# Editing an antibody Fv against a DUF4160 protein

Our target is a bacterial DUF4160 domain-containing protein: MSELSRFLGIVVFMYFNEHNPPHVHIRYNEFRAVMDIHSFNILDGHLPARVRGLAEEWMELHQAELLSMWESKEFHKIAPLV

We start from this Fv, with its heavy chain (HC) and light chain (LC) each numbered sequentially: VH: QVQLQESGPGLVKPSETLSLTCTVSGFSDAFLALHWVRQAPGKGLEWLGVITLSGFKKYNTPFTSRLTISVDTSKNQFSLKLSSVTAADTAVYYCARFKRLAFDHWGQGTLVTVSS VL: EIVLTQSPDFQSVTPKEKVTITCRASQSVSRLLHWYQQKPDQSPKLLIKHASTLQSGIPSRFSGSGSGTDFTLTINSLEAEDAATYYCQQSYSLPRTFGQGTKLEIK

Predicted starting complex, target first:
């Protein structure tokens, strides 16, 4: 597990050797979700609407980097939304 | 309002390096990713690569050995260098902003001709 | 890489007719397919993003539909100013790719 970014109480992380589609894990308080990097659809779990909006905004900003990171399995920190 | 302006020499000799800049103005929010796209005369659009302000870069596969994209944040300028050019690199070169997963702003484009 | 194939490559059209341009992706791109208009000697202009969302300032005669691999751009009542080349583009994965273009001319 690699923590990629943290902002506004939201933690984004990625696991190596997971199945496609490319995805990130989101944690916020008691909520957890898995979000698709290509489309930002929630694949599993649930987030409050505002948290989902912030996560989508961050993922849109960094989609190319996230896709590249998923393929290379070379994980690194990414700039927070704020 | 966001504005993108490409600049550089219009003529480059074969085997030399094509150098372009894209100057960005009118941003009130964080600029996040700049893409370069080119279009050979009478042909379609070809994506060249992307750079982010965080330093992430990705080049289209055919260009990985010849292309360098960079940013100078103090000048709000992005640069493209394409080495070892041939006539096949003659094209209009655009810089474009990628936002909400689409290219919503494009520069005017600059024609670069590769010729002796 | 994801290949986008447009049809037709070229169409000569009469004003007021309905025009349909298709884009087929070599694999699913979800809704992450966008349409651009390019007039001679101009930069591309975003018309529709995310398959069907019409951009501000674009006439309502333009519409888009589709998901997955098959997408269409429709011009319901062609105007003379719509003579241009139209490109689809996917943002599902890297590299970003464009269709080969569809040129519309006025008869």
């Amino acid at each position: 597990m690699s923590e990629l970014s943290r902002f506004l109480g939201i933690v984004v992380f990625m696991y190596f050797n997971e199945h496609n589609p490319p995805h990130v894990h989101i944690r916020y308080n008691e909520f957890r979700a898995v979000m698709d990097i290509h489309s930002f659809n929630i694949l599993d779990g649930h987030l409050p609407a505002r948290v989902r909006g912030l996560a989508e905004e961050w993922m849109e900003l960094h989609q190319a980097e996230l896709l590249s990171m998923w393929e290379s399995k070379e994980f690194h920190k990414i700039a927070p939304l704020v | 309002q966001v504005q993108l302006q490409e600049s550089g020499p219009g003529l480059v000799k074969p085997s030399e390096t094509l150098s372009l800049t894209c100057t960005v103005s009118g941003f009130s929010d964080a600029f996040l990713a700049l893409h370069w796209v080119r279009q050979a005369p009478g042909k379609g659009l070809e994506w060249l690569g992307v750079i982010t302000l965080s330093g992430f870069k990705k080049y289209n596969t055919p260009f990985t050995s010849r292309l360098t994209i960079s940013v100078d944040t103090s000048k709000n300028q992005f640069s493209l260098k394409l080495s070892s050019v041939t006539a096949a690199d003659t094209a209009v070169y655009y810089c474009a902003r990628f936002k909400r997963l689409a290219f919503d702003h494009w520069g005017q484009g600059t024609l670069v001709t590769v010729s002796s | 890489e994801i290949v986008l194939t447009q049809s037709p490559d070229f169409q000569s059209v009469t004003p007021k007719e309905k025009v349909t341009i298709t884009c087929r992706a070599s694999q699913s791109v979800s809704r992450l397919l966008h349409w651009y208009q390019q007039k001679p000697d101009q930069s591309p202009k975003l018309l529709i993003k995310h398959a069907s969302t019409l951009q501000s300032g674009i006439p309502s005669r333009f519409s888009g539909s589709g998901s997955g691999t098959d997408f269409t751009l429709t011009i319901n009542s062609l105007e003379a100013e719509d003579a241009a080349t139209y490109y689809c583009q996917q943002s599902y994965s890297l590299p970003r790719t464009f269709g080969q273009g569809t040129k519309l001319e006025i008869k």

Every structure and binding effect here comes from a computer prediction, and none from a laboratory measurement.

## Trial 1: LC S93Y

We begin with LC S93Y, in CDR-L3, where the serine just grazes target His38 and Leu67. Predicted affinity falls sharply. The variant cannot be placed reliably on the target, perhaps because a tyrosine ring needs more room than this spot offers. The starting design remains the current lead.

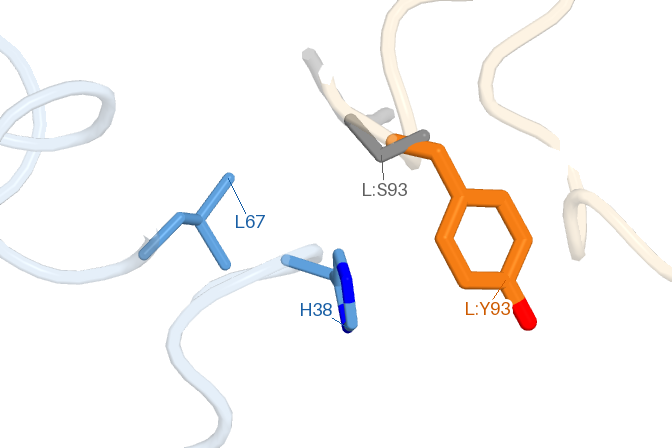
LC S93Y is shown with target His38 and Leu67, with the old side chain gray, the new one orange and target residues blue. Here and below, any dashes link polar atoms that lie close in one sampled model; the text goes by what most predictions agree on, which may be fewer bonds.

## Trial 2: LC L94F

Next door, LC L94F enlarges a leucine that rests against target Ala64. The calculation strongly disfavors it, and no dependable binding arrangement emerges. Both side chains are hydrophobic, so the difficulty is probably size or shape.

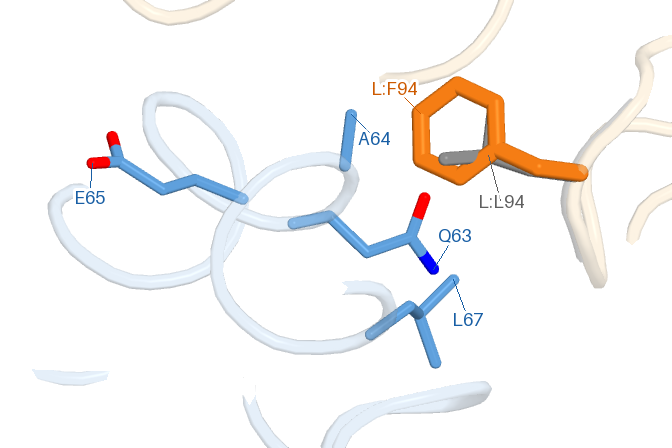
LC L94F is laid onto the earlier pose, beside target Gln63, Ala64, Glu65 and Leu67.

## Trial 3: HC K99Y and LC L94V

Now LC L94V shortens that leucine beside target Ala64, while HC K99Y replaces a CDR-H3 lysine with no lasting target contact. Predicted binding is greatly reduced, and the complex becomes uncertain. Valine may not reach far enough, but either edit could be responsible.

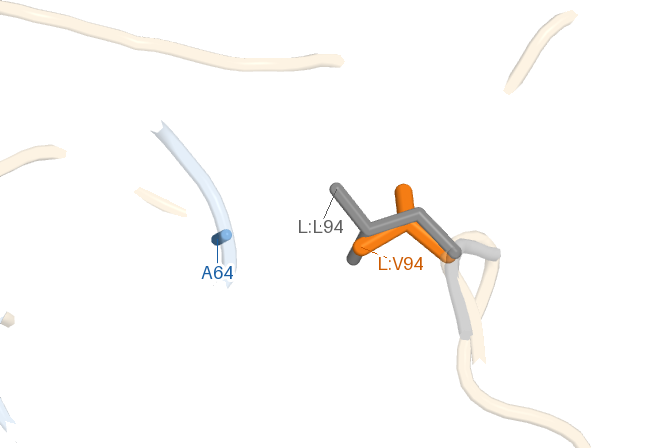
LC L94V is overlaid on the earlier pose, near target Ala64.

## Trial 4: HC F31Y

In CDR-H1, HC F31Y adds a hydroxyl to a phenylalanine that has no consistent contact with the target. Predicted affinity rises substantially. HC Tyr31 now lies against target Leu61 and His62. Its polar tip plausibly helps the ring settle on a partly exposed surface. This variant becomes the current lead.

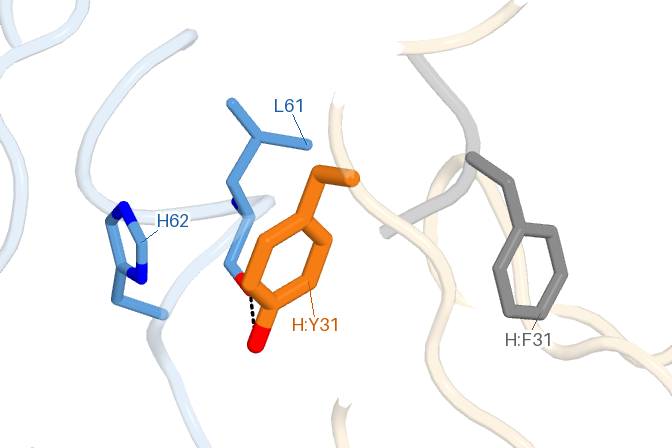
HC F31Y appears with target Leu61 and His62.

## Trial 5: LC S30E and LC R96F

LC S30E puts a negative charge where a CDR-L1 serine brushes target Ser39, and LC R96F replaces a CDR-L3 arginine that hydrogen-bonds to target Gln63. The pair is predicted to be very damaging.

LC Glu30 only skims target His38, and LC Phe96 finds no regular partner. The antibody shifts, bringing HC Leu101 and LC Leu32 against target His38 but losing packing at target Phe40 and Ala64, plus a backbone hydrogen bond from LC Ser91 to target Gln63. Phenylalanine cannot replace arginine's hydrogen bond, which may explain the slip, though we cannot separate the edits.

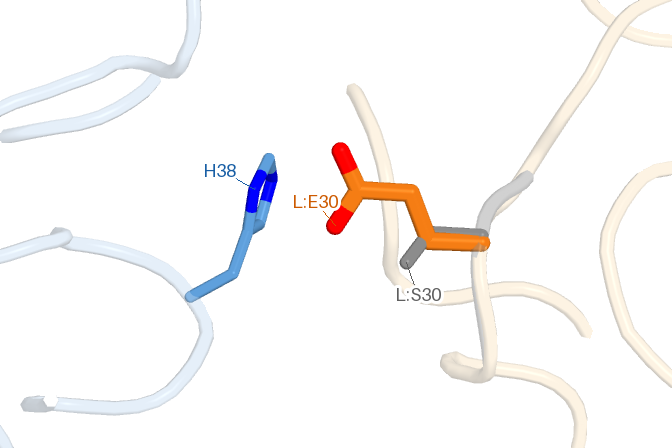
LC S30E is shown near target His38, with the old binder laid onto the new pose.

## Trial 6: HC L101K

HC L101K introduces a charge in CDR-H3, where leucine nestles among target Phe40, Glu60 and Gln63. The variant is expected to be a much weaker binder, and its position on the target is unresolved. Despite the nearby glutamate, this patch seems to prefer a branched, nonpolar side chain.

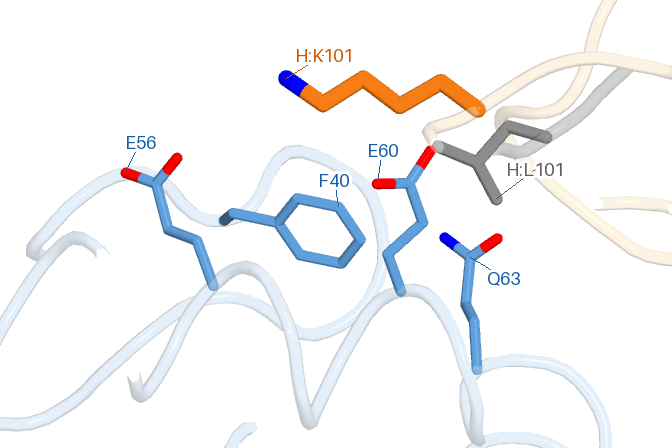
HC L101K is drawn with target Phe40, Glu56, Glu60 and Gln63.

## Trial 7: LC Y92L and LC R96L

Consider LC Y92L together with LC R96L. The tyrosine leans on target His38 and Ser39 and makes backbone hydrogen bonds to target His38 and Gln63. The arginine also bonds to that glutamine. Predicted affinity drops steeply, leaving no trustworthy complex to inspect. Leucine supplies neither a broad ring nor a polar tip, and either loss could matter.

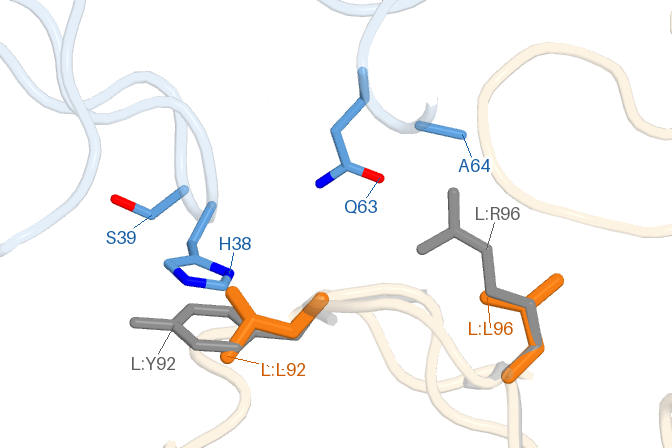
LC Y92L and LC R96L are laid onto the earlier pose, with target His38, Ser39, Gln63 and Ala64.

## Trial 8: HC Y31F and LC S93G

HC Y31F removes the hydroxyl from the ring lying against target Leu61 and His62. Alongside it, LC S93G trims the serine that grazes target His38 and Leu67. Predicted binding is reduced.

The glycine keeps those light contacts, but HC Phe31 loses its hold. Elsewhere, HC Leu32 meets target Leu61 and HC Arg100 gains a backbone hydrogen bond to target Glu60. Trial 4 points to the missing hydroxyl as the likely cause, although glycine's flexibility may contribute.

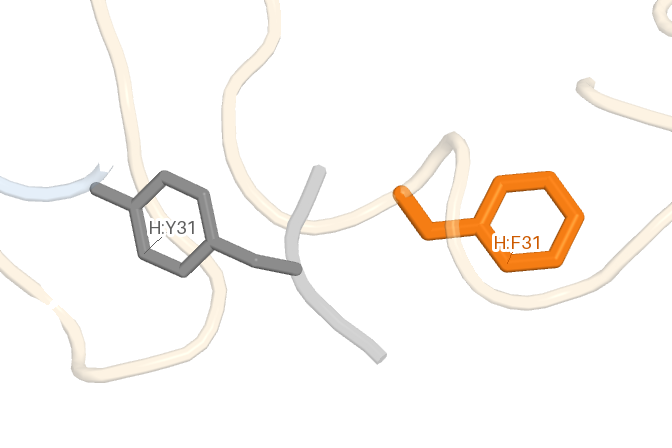
HC Y31F is shown with the old binder laid onto the new pose.

## Trial 9: HC R100F

In the current lead, HC Arg100 forms a salt bridge with target Glu60. What happens with HC R100F? The edit is heavily disfavored by the calculation, which yields no reliable placement. A neutral ring is presumably a poor partner for the glutamate's negative charge.

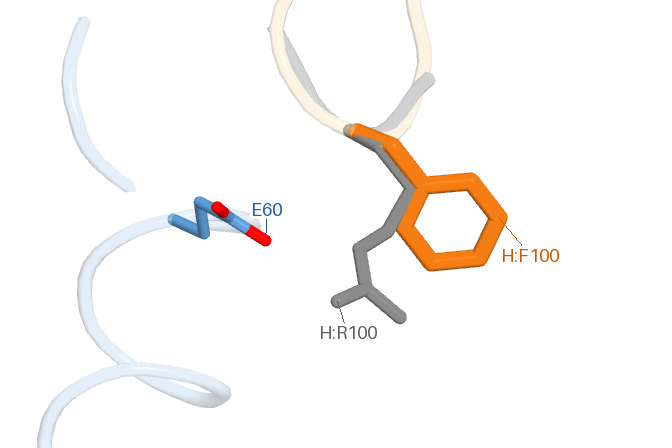
HC R100F is overlaid on the earlier pose, next to target Glu60.

## Trial 10: LC L94A

LC L94A cuts back the leucine that now touches both target Ala64 and Leu67. Predicted affinity falls a long way, and the binding geometry is uncertain. Alanine probably leaves a gap. Taken with phenylalanine and, more tentatively, valine, this suggests a site fitted to leucine's shape.

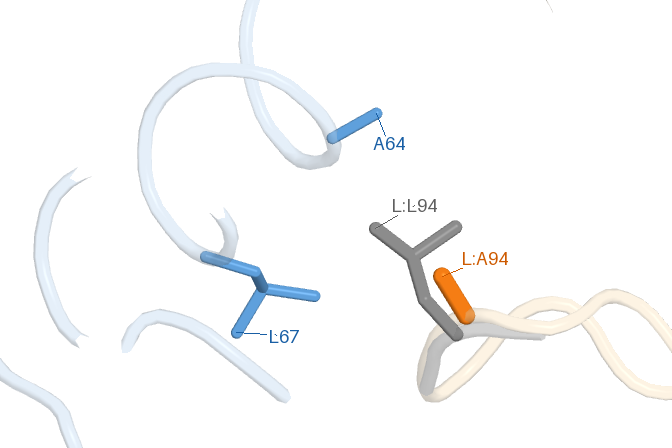
LC L94A is laid onto the earlier pose, with target Ala64 and Leu67.

## Trial 11: HC K58N and LC S93Y

HC K58N changes a CDR-H2 lysine that skims target Ser68, and LC S93Y again replaces the serine near target His38 and Leu67. The combination is predicted to be highly damaging, with no credible complex. The tyrosine alone did similar harm in trial 1, so we learn little about the asparagine.

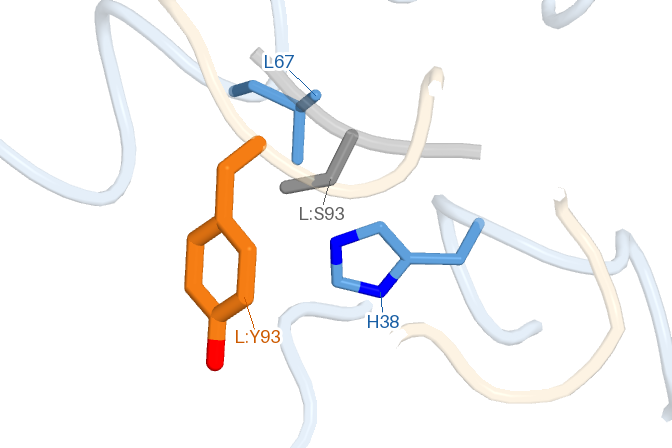
LC S93Y appears beside target His38 and Leu67.

## Trial 12: LC Q55E

Over in CDR-L2, LC Q55E puts an acid in place of a glutamine with no persistent target contact. Predicted binding is improved. The glutamate has no such contact either, so the contacts do not explain the gain. LC Q55E joins HC F31Y in the current lead.

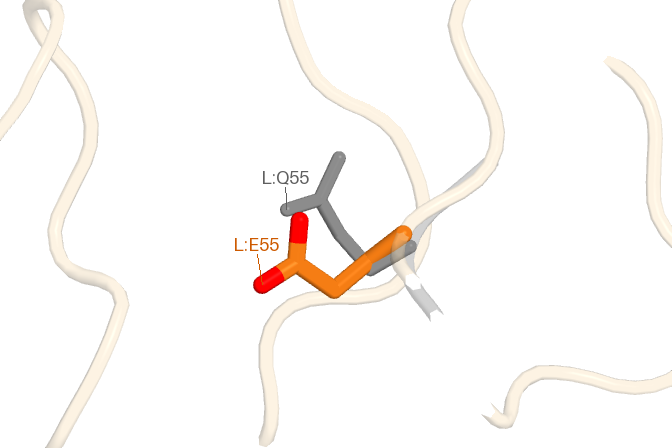
LC Q55E is shown with no target residue close enough to draw.

## Trial 13: LC Y92L and LC R96L

On this new background, LC Y92L and LC R96L return. The tyrosine still engages target His38, Ser39 and Gln63, and the arginine still bonds to that glutamine. Once again we get a variant expected to be a far weaker binder, with no settled placement. LC Glu55 apparently cannot make up for what this pair removes.

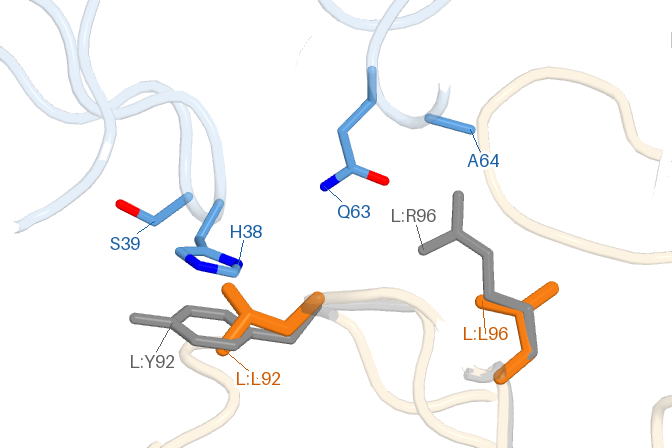
LC Y92L and LC R96L are overlaid on the earlier pose, among target His38, Ser39, Gln63 and Ala64.

## Trial 14: LC R31N and LC R96F

LC R31N replaces a CDR-L1 arginine with no stable target contact, while LC R96F replaces the one bonded to target Gln63. The calculation disfavors the pair.

Neither new residue engages the target consistently, and the antibody moves. HC Leu101 leaves target Phe40 and Glu60 to join LC Leu32 at target His38. LC Leu94 reaches target Ser68, and LC Ser91 loses its bond to target Gln63. The resemblance to trial 5 suggests that LC Arg96 holds the interface in register, although we have not seen it edited alone.

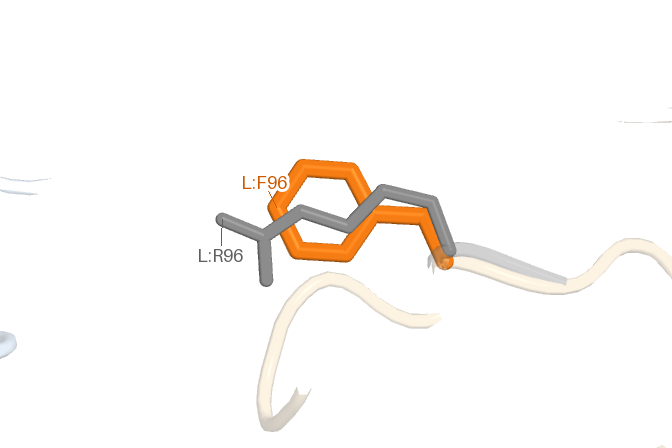
LC R96F is drawn with the old binder laid onto the new pose.

## Trial 15: LC S91G

LC S91G removes the side chain of a serine whose backbone hydrogen-bonds to target Gln63. Predicted binding is severely reduced. Glycine merely brushes the glutamine, and new packing of HC Arg100 against target Glu60 and LC Leu32 against target Ser39 does not compensate. Glycine may loosen the loop, since even a backbone bond can depend on the side chain.

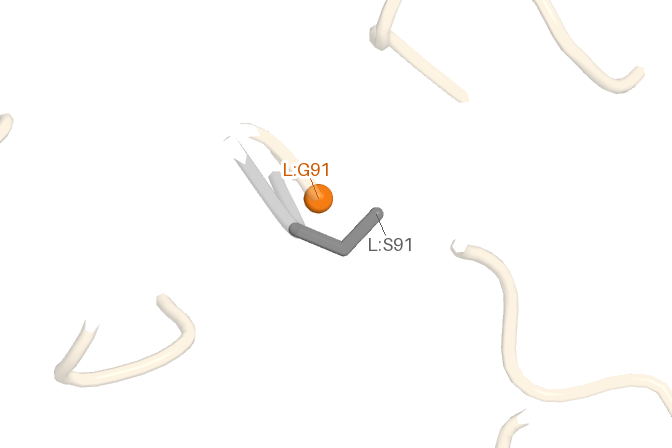
LC S91G is shown with no target residue near enough to include.

## Trial 16: HC K58H and HC F98L

HC K58H replaces a lysine that, in the current lead, forms a salt bridge with target Glu71. With it comes HC F98L, at a CDR-H3 position without regular target contact. Together they are predicted to be advantageous.

HC His58 only grazes target Ser68, HC Leu98 still has no steady partner, and HC Arg100 gains packing against target Glu60. A subtle adjustment of CDR-H3 might outweigh the lost salt bridge, but we cannot credit either edit alone. Both are carried forward.

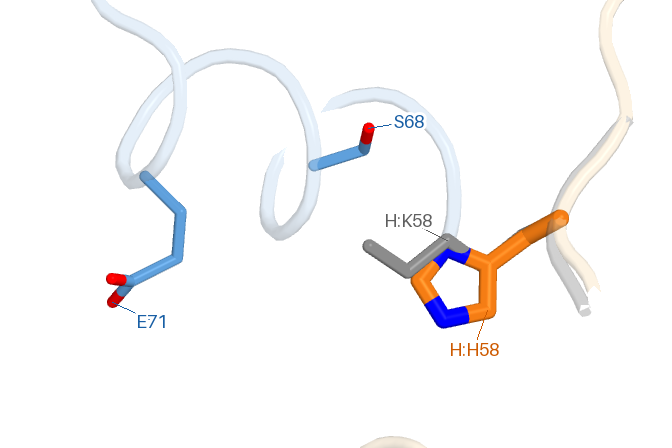
HC K58H appears with target Ser68 and Glu71.

## What this target wants from a binder

Our best design carries HC F31Y, HC K58H, HC F98L and LC Q55E, and is expected to be a much stronger binder than the start: VH: QVQLQESGPGLVKPSETLSLTCTVSGFSDAYLALHWVRQAPGKGLEWLGVITLSGFKHYNTPFTSRLTISVDTSKNQFSLKLSSVTAADTAVYYCARLKRLAFDHWGQGTLVTVSS VL: EIVLTQSPDFQSVTPKEKVTITCRASQSVSRLLHWYQQKPDQSPKLLIKHASTLESGIPSRFSGSGSGTDFTLTINSLEAEDAATYYCQQSYSLPRTFGQGTKLEIK

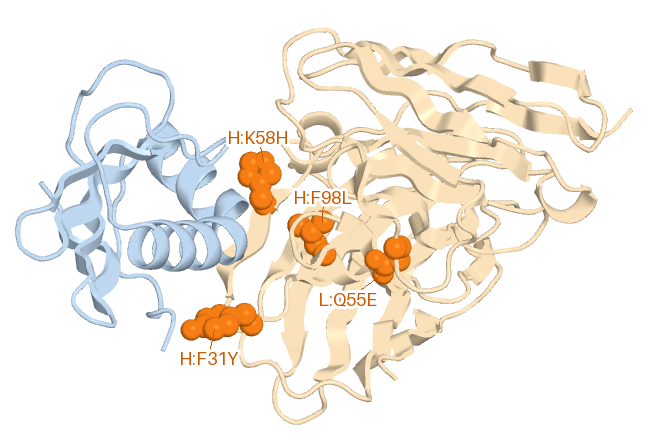
The whole final complex shows the target in pale blue, the binder in pale orange and the side chains that differ from the start as orange spheres.

On the heavy chain, the predictions favor HC Tyr31, which lies against target Leu61 and His62 and, in the final model, hydrogen-bonds to the backbone of target Pro80. They also favor positively charged HC Arg100 beside target Glu60, and nonpolar HC Leu101 among target Phe40, Glu60 and Gln63. HC Phe56 covers target Ala64, Glu65 and Ser68, though no trial tests it.

On the light chain, they favor hydrogen bonds to target Gln63 from LC Arg96 and the backbones of LC Ser91 and LC Tyr92. That tyrosine also rests on target His38 and Ser39, while LC Leu94 supplies a medium-sized hydrophobic side chain for target Ala64 and Leu67. Our evidence for LC Tyr92 and LC Arg96 comes only from paired edits.

The predictions argue against glycine at LC 91, a bulky ring at LC 93, resizing LC Leu94, a neutral ring at HC 100 and a positive charge at HC 101. They favor keeping this core intact and making changes around its edges.